# Antibody Fv variants against C3MJB8

Target, UniProt C3MJB8: MRIKNKIKKRIIELIELAYITARKGDLELAREYIKLAEMYSRKGRIKIPLKYKRMFCRKCYTPLITGVTERRRIRSKILIRTCLICNWQRRYVLSRNKGSNKEN

Starting Fv, numbered sequentially along each chain: VH: EVQLLESGGDLVQPGGSLRLSCAASGFTFDDPAMSWVRQAPGKGLEWVSWISGQGYTTEYADSVKGRFTISRDNSQNTLYLQMNSLRVEDTAVYICAREDYDFYYGYYYFDHWGQGTLVTVSS VL: DIQMTQSPSSLSASVGDRVTITCRASQSIQSMLAWFQQKPGKAPKSLIFAASSRQSKVPTQFSGSGSGTDFTLTISSLQPEDFATYYCQQADSTPYTFGGGTKVEIK

This is the structural model for those sequences.
């Protein structure tokens, strides 16, 4: 579907732009890009790929930059990510081969 | 196996233009971000430019802003660097590098490098 | 921009020696530091990311440590293939910046 592919590309573009904007320090603008990407995803019924869903806080929409806007803690193959803006947490079950994980 | 092969390096005069290519194989090209890094003869490494996996966002070193353009053609598995208004100080081996993301630590890092292509800018 | 100061610029060592190379960032980069090995005429090879995490297939004599501004690469027992130039790189923010390199030469 040509229209759905264009909307999906726009969603990804916005999330990438949000991450760069947040790395430059403008969290307010970065959050607006994420909110727009979420709106396109809901309106178009287009699933945001997992890679990009993991790039921002799902509560406050802040892009998650390790050591800046998020904290990571690892205990016994469980990764806990904490958004430093709103304190929302997520848990992931990880394997010893990096890249494998599950949310709890 | 991951392979990165640069081409297009040449001898050019100051003010000239050149386009470098980096052919990629052995991985899903449209996923990772890519960079160009350069190394002047006998000198250390200097980052030049970066492009996101889908190509929507780019970054440049101040020394090349406005003169160099990074791009990618994900259908051809190729990264490009268009170099305009070349200066003698742009003389270097230009190396493409792939970023990977470690979700466990939350960091991006260069995990594979090409061999490089030599660009010489002289009168 | 984040300046990376690497020392020493060169050193001489024998096979079996323990070698320590340091890198200092002009501001905190947390643990966002990588180490690379480069031999003459060859592409750089990634050794360490996140200050202390060894890349796959990198030999165990290589280890990294540090956080904040001060970082160390240690080669616990030099092998003949370890004579090369080593670079650190901060991965905290663009522009990505590299240390000036440390050439490890045979004594």
């Amino acid at each position: 579907m040509r229209i759905k592919n264009k909307i999906k590309k726009r969603i990804i573009e916005l999330i990438e732009l949000a991450y760069i904007t947040a790395r430059k320090g403008d969290l307010e603008l970065a959050r607006e890009y994420i909110k727009l990407a979420e709106m396109y995803s809901r309106k178009g019924r287009i699933k945001i790929p997992l890679k990009y869903k993991r790039m921002f806080c799902r509560k406050c929409y802040t892009p998650l930059i390790t050591g800046v806007t998020e904290r990571r803690r690892i205990r016994s193959k469980i990764l806990i990510r904490t958004c430093l803006i709103c304190n929302w947490q997520r848990r992931y079950v990880l394997s010893r081969n990096k890249g494998s994980n599950k949310e709890n | 196996e991951v392979q990165l092969l640069e081409s297009g390096g040449d001898l050019v005069q100051p003010g000239g233009s050149l386009r470098l290519s980096c052919a990629a194989s052995g991985f899903t090209f449209d996923d990772p971000a890519m960079s160009w890094v350069r190394q002047a003869p006998g000198k250390g490494l200097e980052w030049v430019s970066w492009i996101s996996g889908q190509g929507y966002t780019t970054e440049y070193a101040d020394s090349v802003k406005g003169r160099f353009t990074i791009s990618r053609d994900n259908s051809q598995n190729t990264l490009y660097l268009q170099m305009n208004s070349l200066r003698v100080e742009d003389t270097a081996v230009y190396i493409c590098a792939r970023e990977d993301y470690d979700f466990y630590y939350g960091y991006y890092y260069f995990d594979h490098w090409g061999q490089g292509t030599l660009v010489t800018v002289s009168s | 921009d984040i300046q990376m100061t690497q020392s020493p610029s060169s050193l001489s060592a024998s096979v079996g020696d323990r070698v320590t190379i340091t890198c200092r960032a002009s501001q905190s980069i947390q643990s966002m530091l990588a180490w690379f090995q480069q031999k003459p005429g060859k592409a750089p090879k990634s050794l360490i990311f996140a200050a202390s995490s060894r890349q796959s297939k990198v030999p165990t004599q290589f280890s990294g440590s540090g956080s904040g501004t001060d970082f160390t690469l240690t080669i616990s027992s030099l092998q003949p293939e370890d004579f090369a130039t080593y670079y650190c790189q901060q991965a905290d923010s663009t522009p990505y910046t590299f240390g000036g390199g440390t050439k490890v030469e045979i004594k």

All structures and binding outcomes here are computed predictions, not measurements.

## The light-chain edge at target R23

Design 1 makes the light-chain swap S93→D, at a serine that only grazes target R23. For this binder, the swap is predicted to be binding-neutral. The aspartate lies at the fringe of target R23 and K24, probably too loosely engaged for its negative charge to pay off. The starting Fv remains the baseline, the best design so far.

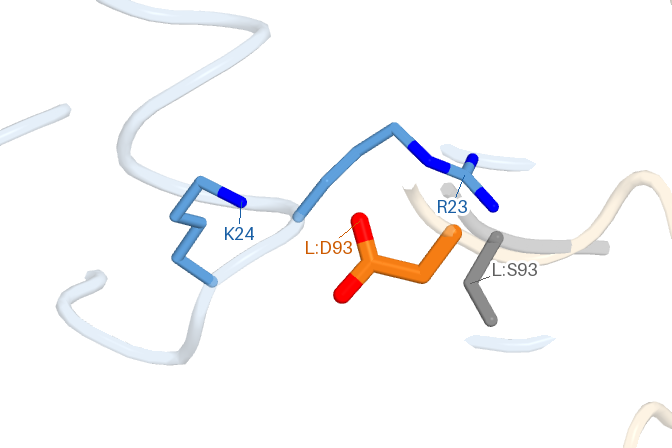
Light-chain S93→D beside target R23 and K24, with the old side chain gray, the new one orange and target residues blue. Throughout, dashed lines are the polar contacts of just the one model drawn; the text goes by what most predictions agree on, which may be fewer bonds.

## The heavy-chain loop at the target's strands

Design 2 carries heavy-chain Y104→W. The tyrosine rests against target I74 and L94 and makes a backbone hydrogen bond to target R72. This variant is modelled as a better binder than the baseline and replaces it. Tryptophan keeps those contacts and adds target K77 and L79, while heavy-chain Y105 settles against target I74. The larger ring probably covers this mostly nonpolar patch more fully, outweighing lost packing at target Y19 and I20.

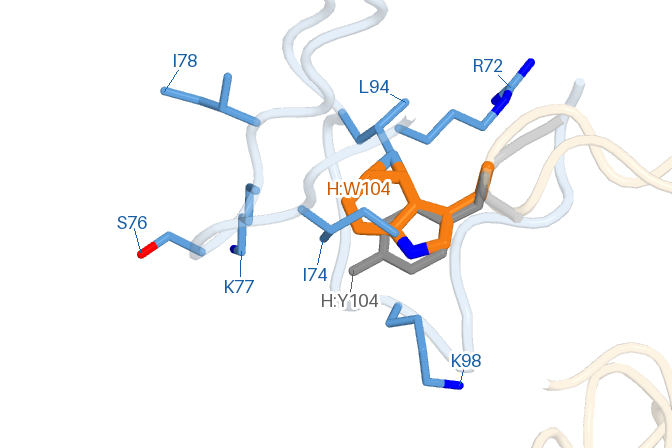
Heavy-chain Y104→W among target R72, I74, K77 and L94.

Design 3 changes the heavy chain by F103→K/Y105→W. F103 lies against target R54, L79, R81 and Y92, with a backbone hydrogen bond to target R72; Y105 touches target I74. What follows for predicted binding is severe impairment, and the pair is dropped. The complex cannot be placed reliably, so the new contacts are unknown. A lysine among arginines could be repelled, but neither swap is tested alone.

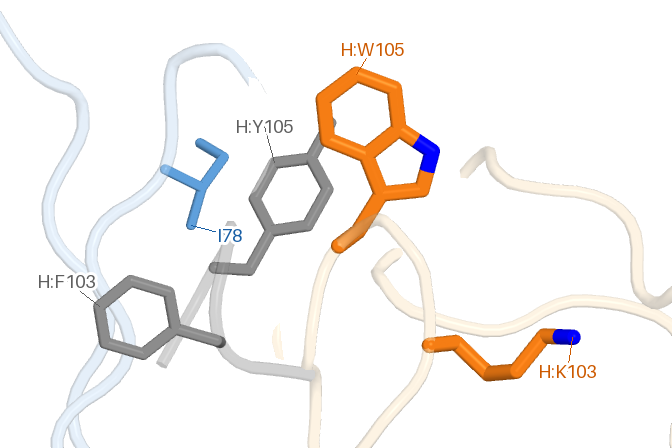
Heavy-chain F103→K/Y105→W near target I78, with the old binder laid onto the new pose.

Design 4 combines heavy-chain F103→Q, at that same aromatic site, with light-chain D92→F, where aspartate only brushes target R23. Together they yield a binder predicted to match the baseline, which stays. Q103 keeps the backbone bond to target R72 but loses the ring's packing, and F92 skims target R23, T66 and V68. New heavy-chain contacts with target K9 and I20 may compensate, so the tie does not show that F103 is dispensable.

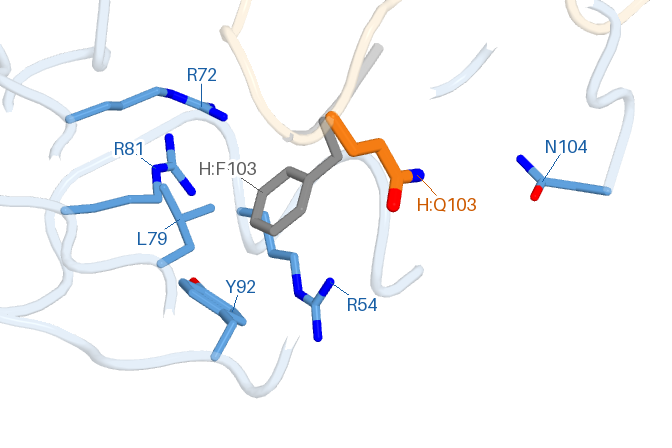
Heavy-chain F103→Q among target R54, R72, L79, R81 and Y92.

## The light chain between target R23 and T66

Design 5 swaps that lightly engaged aspartate alone, as light-chain D92→N. Given this swap, the binder is expected to bind no differently, and the baseline holds. Asparagine finds no lasting target contact, which suggests that the negative charge contributes little here.

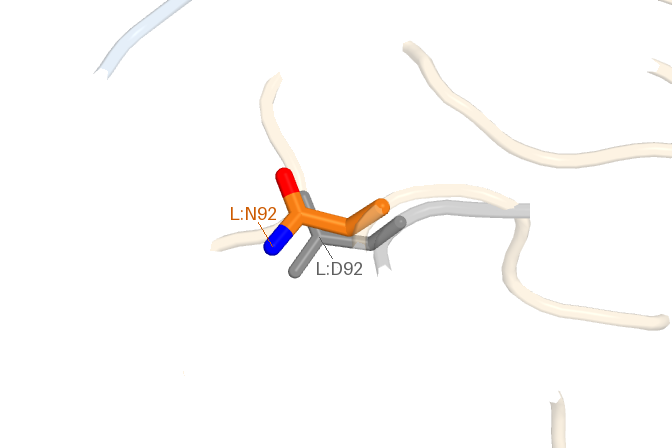
Light-chain D92→N, with no target residue close enough to draw.

Design 6 makes light-chain A91→S/D92→Y. The alanine has no stable target contact, and the aspartate just reaches target R23. The pair is predicted to help binding slightly and enters the baseline. S91 stays off the target, Y92 makes a backbone hydrogen bond to target R23, and heavy-chain Y107 meets target T66. Aspartate makes the same bond in the starting Fv, so the gain may reflect how the loop sits. Neither swap can take sole credit.

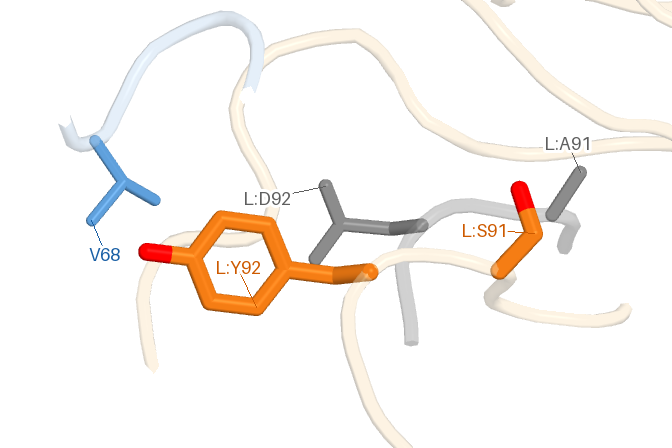
Light-chain A91→S/D92→Y near target V68.

Design 7 carries light-chain M32→D, replacing a methionine that leans on target T66. The variant is modelled as about as good a binder as the baseline and is not kept. Aspartate trades that packing for a salt bridge with target R23, plausibly an even exchange given the cost of stripping water from charges.

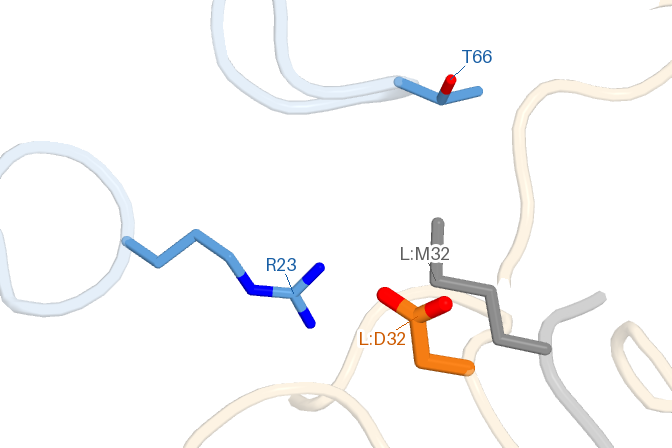
Light-chain M32→D beside target R23 and T66.

## The target's C-terminal tail

Design 8 changes the binder by heavy-chain D102→S, where aspartate grazes target N101 and K102. What follows for computed binding is no net effect, leaving the baseline in place. Serine is just as marginal, now near target E103 and N104. The tail may be too mobile to reward either side chain.

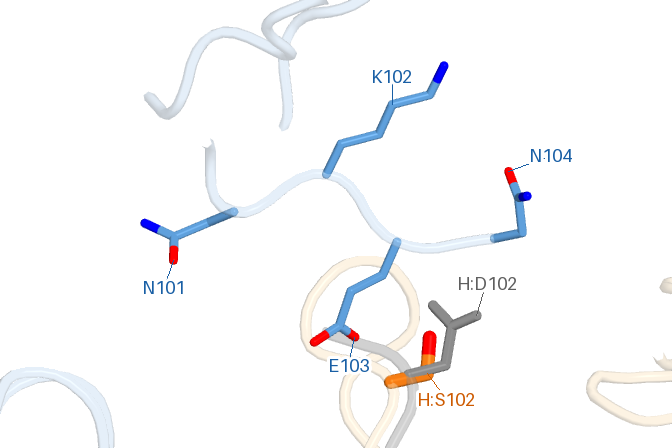
Heavy-chain D102→S near target N101, K102, E103 and N104.

## The first light-chain loop and the framework

Design 9 makes light-chain M32→W, at the methionine resting on target T66. The swap yields a predicted tighter binder and is carried forward. Tryptophan keeps the packing and adds a hydrogen bond to the backbone of target T66. Light-chain S91 also gains a backbone bond to target R23, and heavy-chain Y108 regains target Y19. The likely advantage over aspartate is that the indole adds a polar bond without giving up packing.

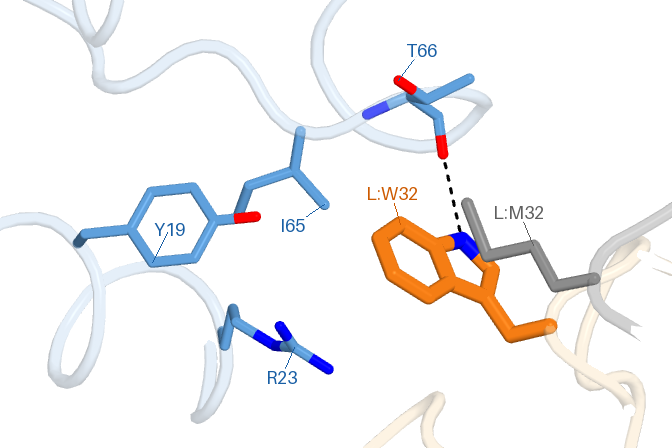
Light-chain M32→W among target Y19, R23, I65 and T66.

Design 10 makes light-chain F49→W, at a framework position with no persistent target contact. Given this swap, the binder is expected to bind better, and it becomes the baseline. W49 has no persistent contact either, although heavy-chain W104 gains target I78 and light-chain T94 hydrogen-bonds to target K24. An indirect shift of the loops is possible, but direct contacts do not explain the gain.

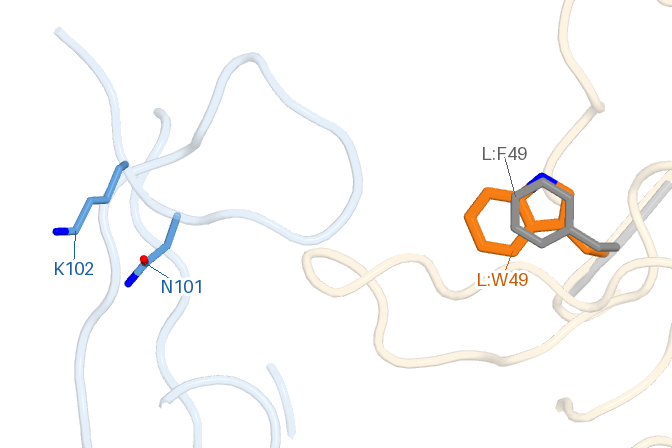
Light-chain F49→W with target N101 and K102.

## The heavy chain along the target's first helix

Design 11 carries heavy-chain Q54→S, where glutamine only skims target Y52. For this binder, the swap is predicted to be neutral, and it is set aside. Serine hydrogen-bonds to target E16, but heavy-chain W104 loses target I78 and L79 and light-chain T94 loses its bond, perhaps cancelling the benefit.

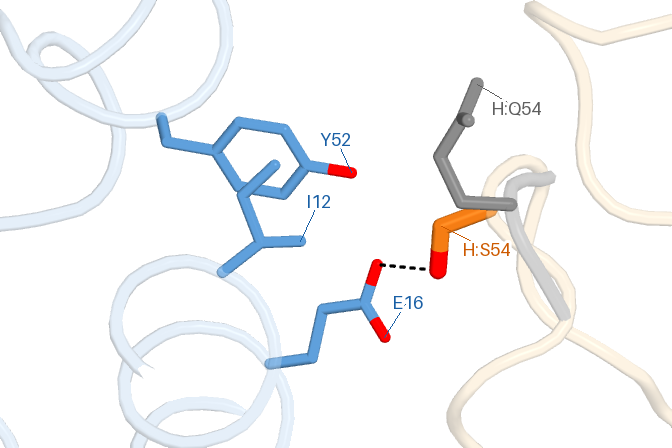
Heavy-chain Q54→S beside target I12, E16 and Y52.

Design 12 trims the same peripheral glutamine with heavy-chain Q54→A. This variant is modelled as on a par with the baseline, which stands. Alanine makes only glancing contact with target E16 and Y52. With glutamine, serine and alanine faring alike, this side chain probably matters little.

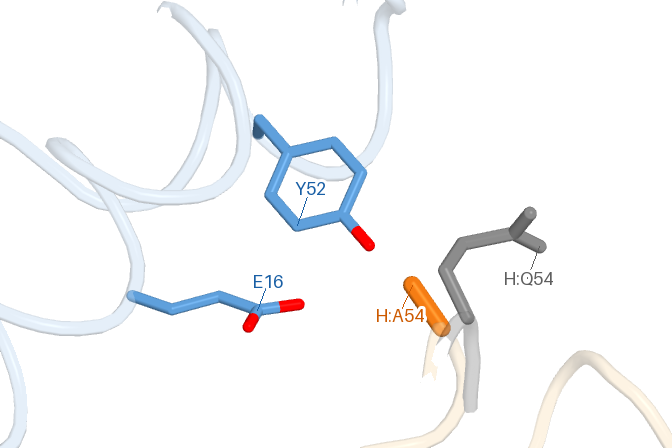
Heavy-chain Q54→A beside target E16 and Y52.

Design 13 changes the binder by heavy-chain E59→Q, at a glutamate that forms a salt bridge with target K24. The predicted result is no net change, so glutamate stays. Glutamine gives up the bridge and lies against target I20, while light-chain W32 gains target R23. The new packing may offset a bridge of modest worth.

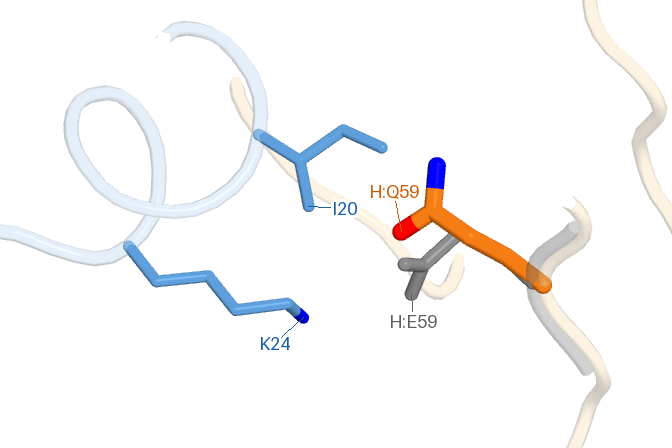
Heavy-chain E59→Q beside target I20 and K24.

## The heavy-chain loop between target R54 and the tail

Design 14 makes heavy-chain D102→Y/F103→E. In this baseline D102 has no settled contact, while F103 sits against target R54, L79, R81 and Y92. The pair yields a predicted looser binder and is dropped. Y102 reaches target R96, K98 and G99. The new glutamate forms a salt bridge with target R54 but sits near the like charge of target E103. Heavy-chain D31 and W104 also lose their backbone bonds to target K51 and R72, respectively. Lost aromatic packing, repulsion and a shifted loop may all contribute, and the two swaps cannot be separated.

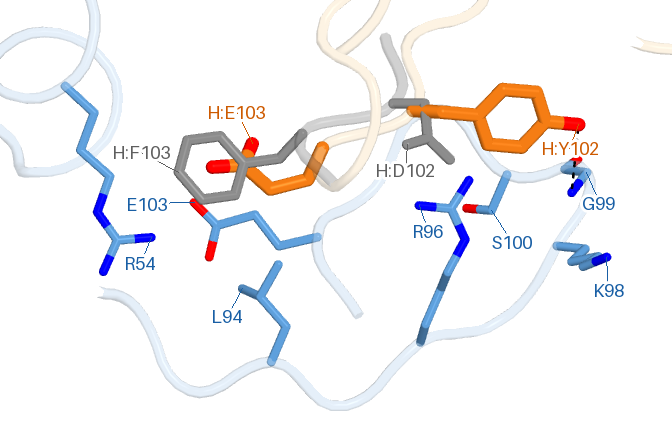
Heavy-chain D102→Y/F103→E among target R54, L94, R96, K98, G99 and E103.

## The whole interface

The best overall is design 10, predicted to bind far better than the start. It carries heavy-chain Y104→W and light-chain M32→W/F49→W/A91→S/D92→Y, and its interface is modelled with confidence.

Its sequence: VH: EVQLLESGGDLVQPGGSLRLSCAASGFTFDDPAMSWVRQAPGKGLEWVSWISGQGYTTEYADSVKGRFTISRDNSQNTLYLQMNSLRVEDTAVYICAREDYDFWYGYYYFDHWGQGTLVTVSS VL: DIQMTQSPSSLSASVGDRVTITCRASQSIQSWLAWFQQKPGKAPKSLIWAASSRQSKVPTQFSGSGSGTDFTLTISSLQPEDFATYYCQQSYSTPYTFGGGTKVEIK

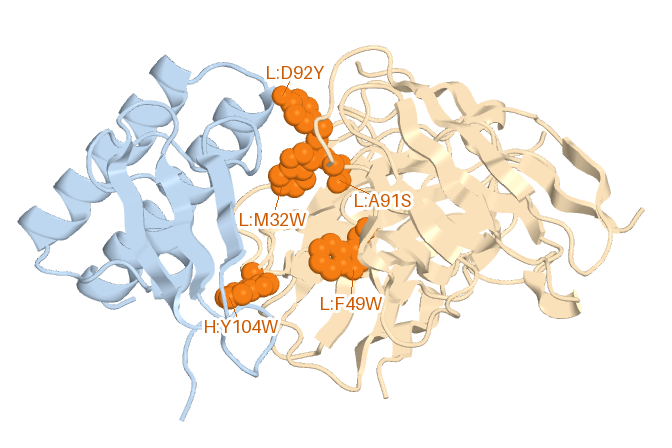
The final complex, with the target pale blue, the binder pale orange and side chains that differ from the start as orange spheres.

The predictions favor large aromatics at two sites: heavy-chain W104 across target I74, K77, I78, L79 and L94, and light-chain W32 against target I65 and T66. They also favor light-chain W49, apparently indirectly, and give a slight edge to light-chain S91 with Y92 near target R23.

The modelled interface also rests on backbone bonds from heavy-chain F103 and W104 to target R72, and on acidic heavy-chain D31 at target K51. Along the helix, the small hydroxyl residues heavy-chain S52 and T57 bond to target E16, flanked by the rings of heavy-chain W50 and Y56. Those four and D31 are never varied. Heavy-chain 54 and 59 tolerate the swaps tried, as does light-chain 93, and heavy-chain 102 accepts serine.

Phenylalanine is the cautious choice at heavy-chain 103, where the predictions argue against either charge, though only through paired swaps. Adding acids simply because the target is basic brings no predicted gain. The predictions instead favor broader aromatic packing that preserves the backbone hydrogen bonds.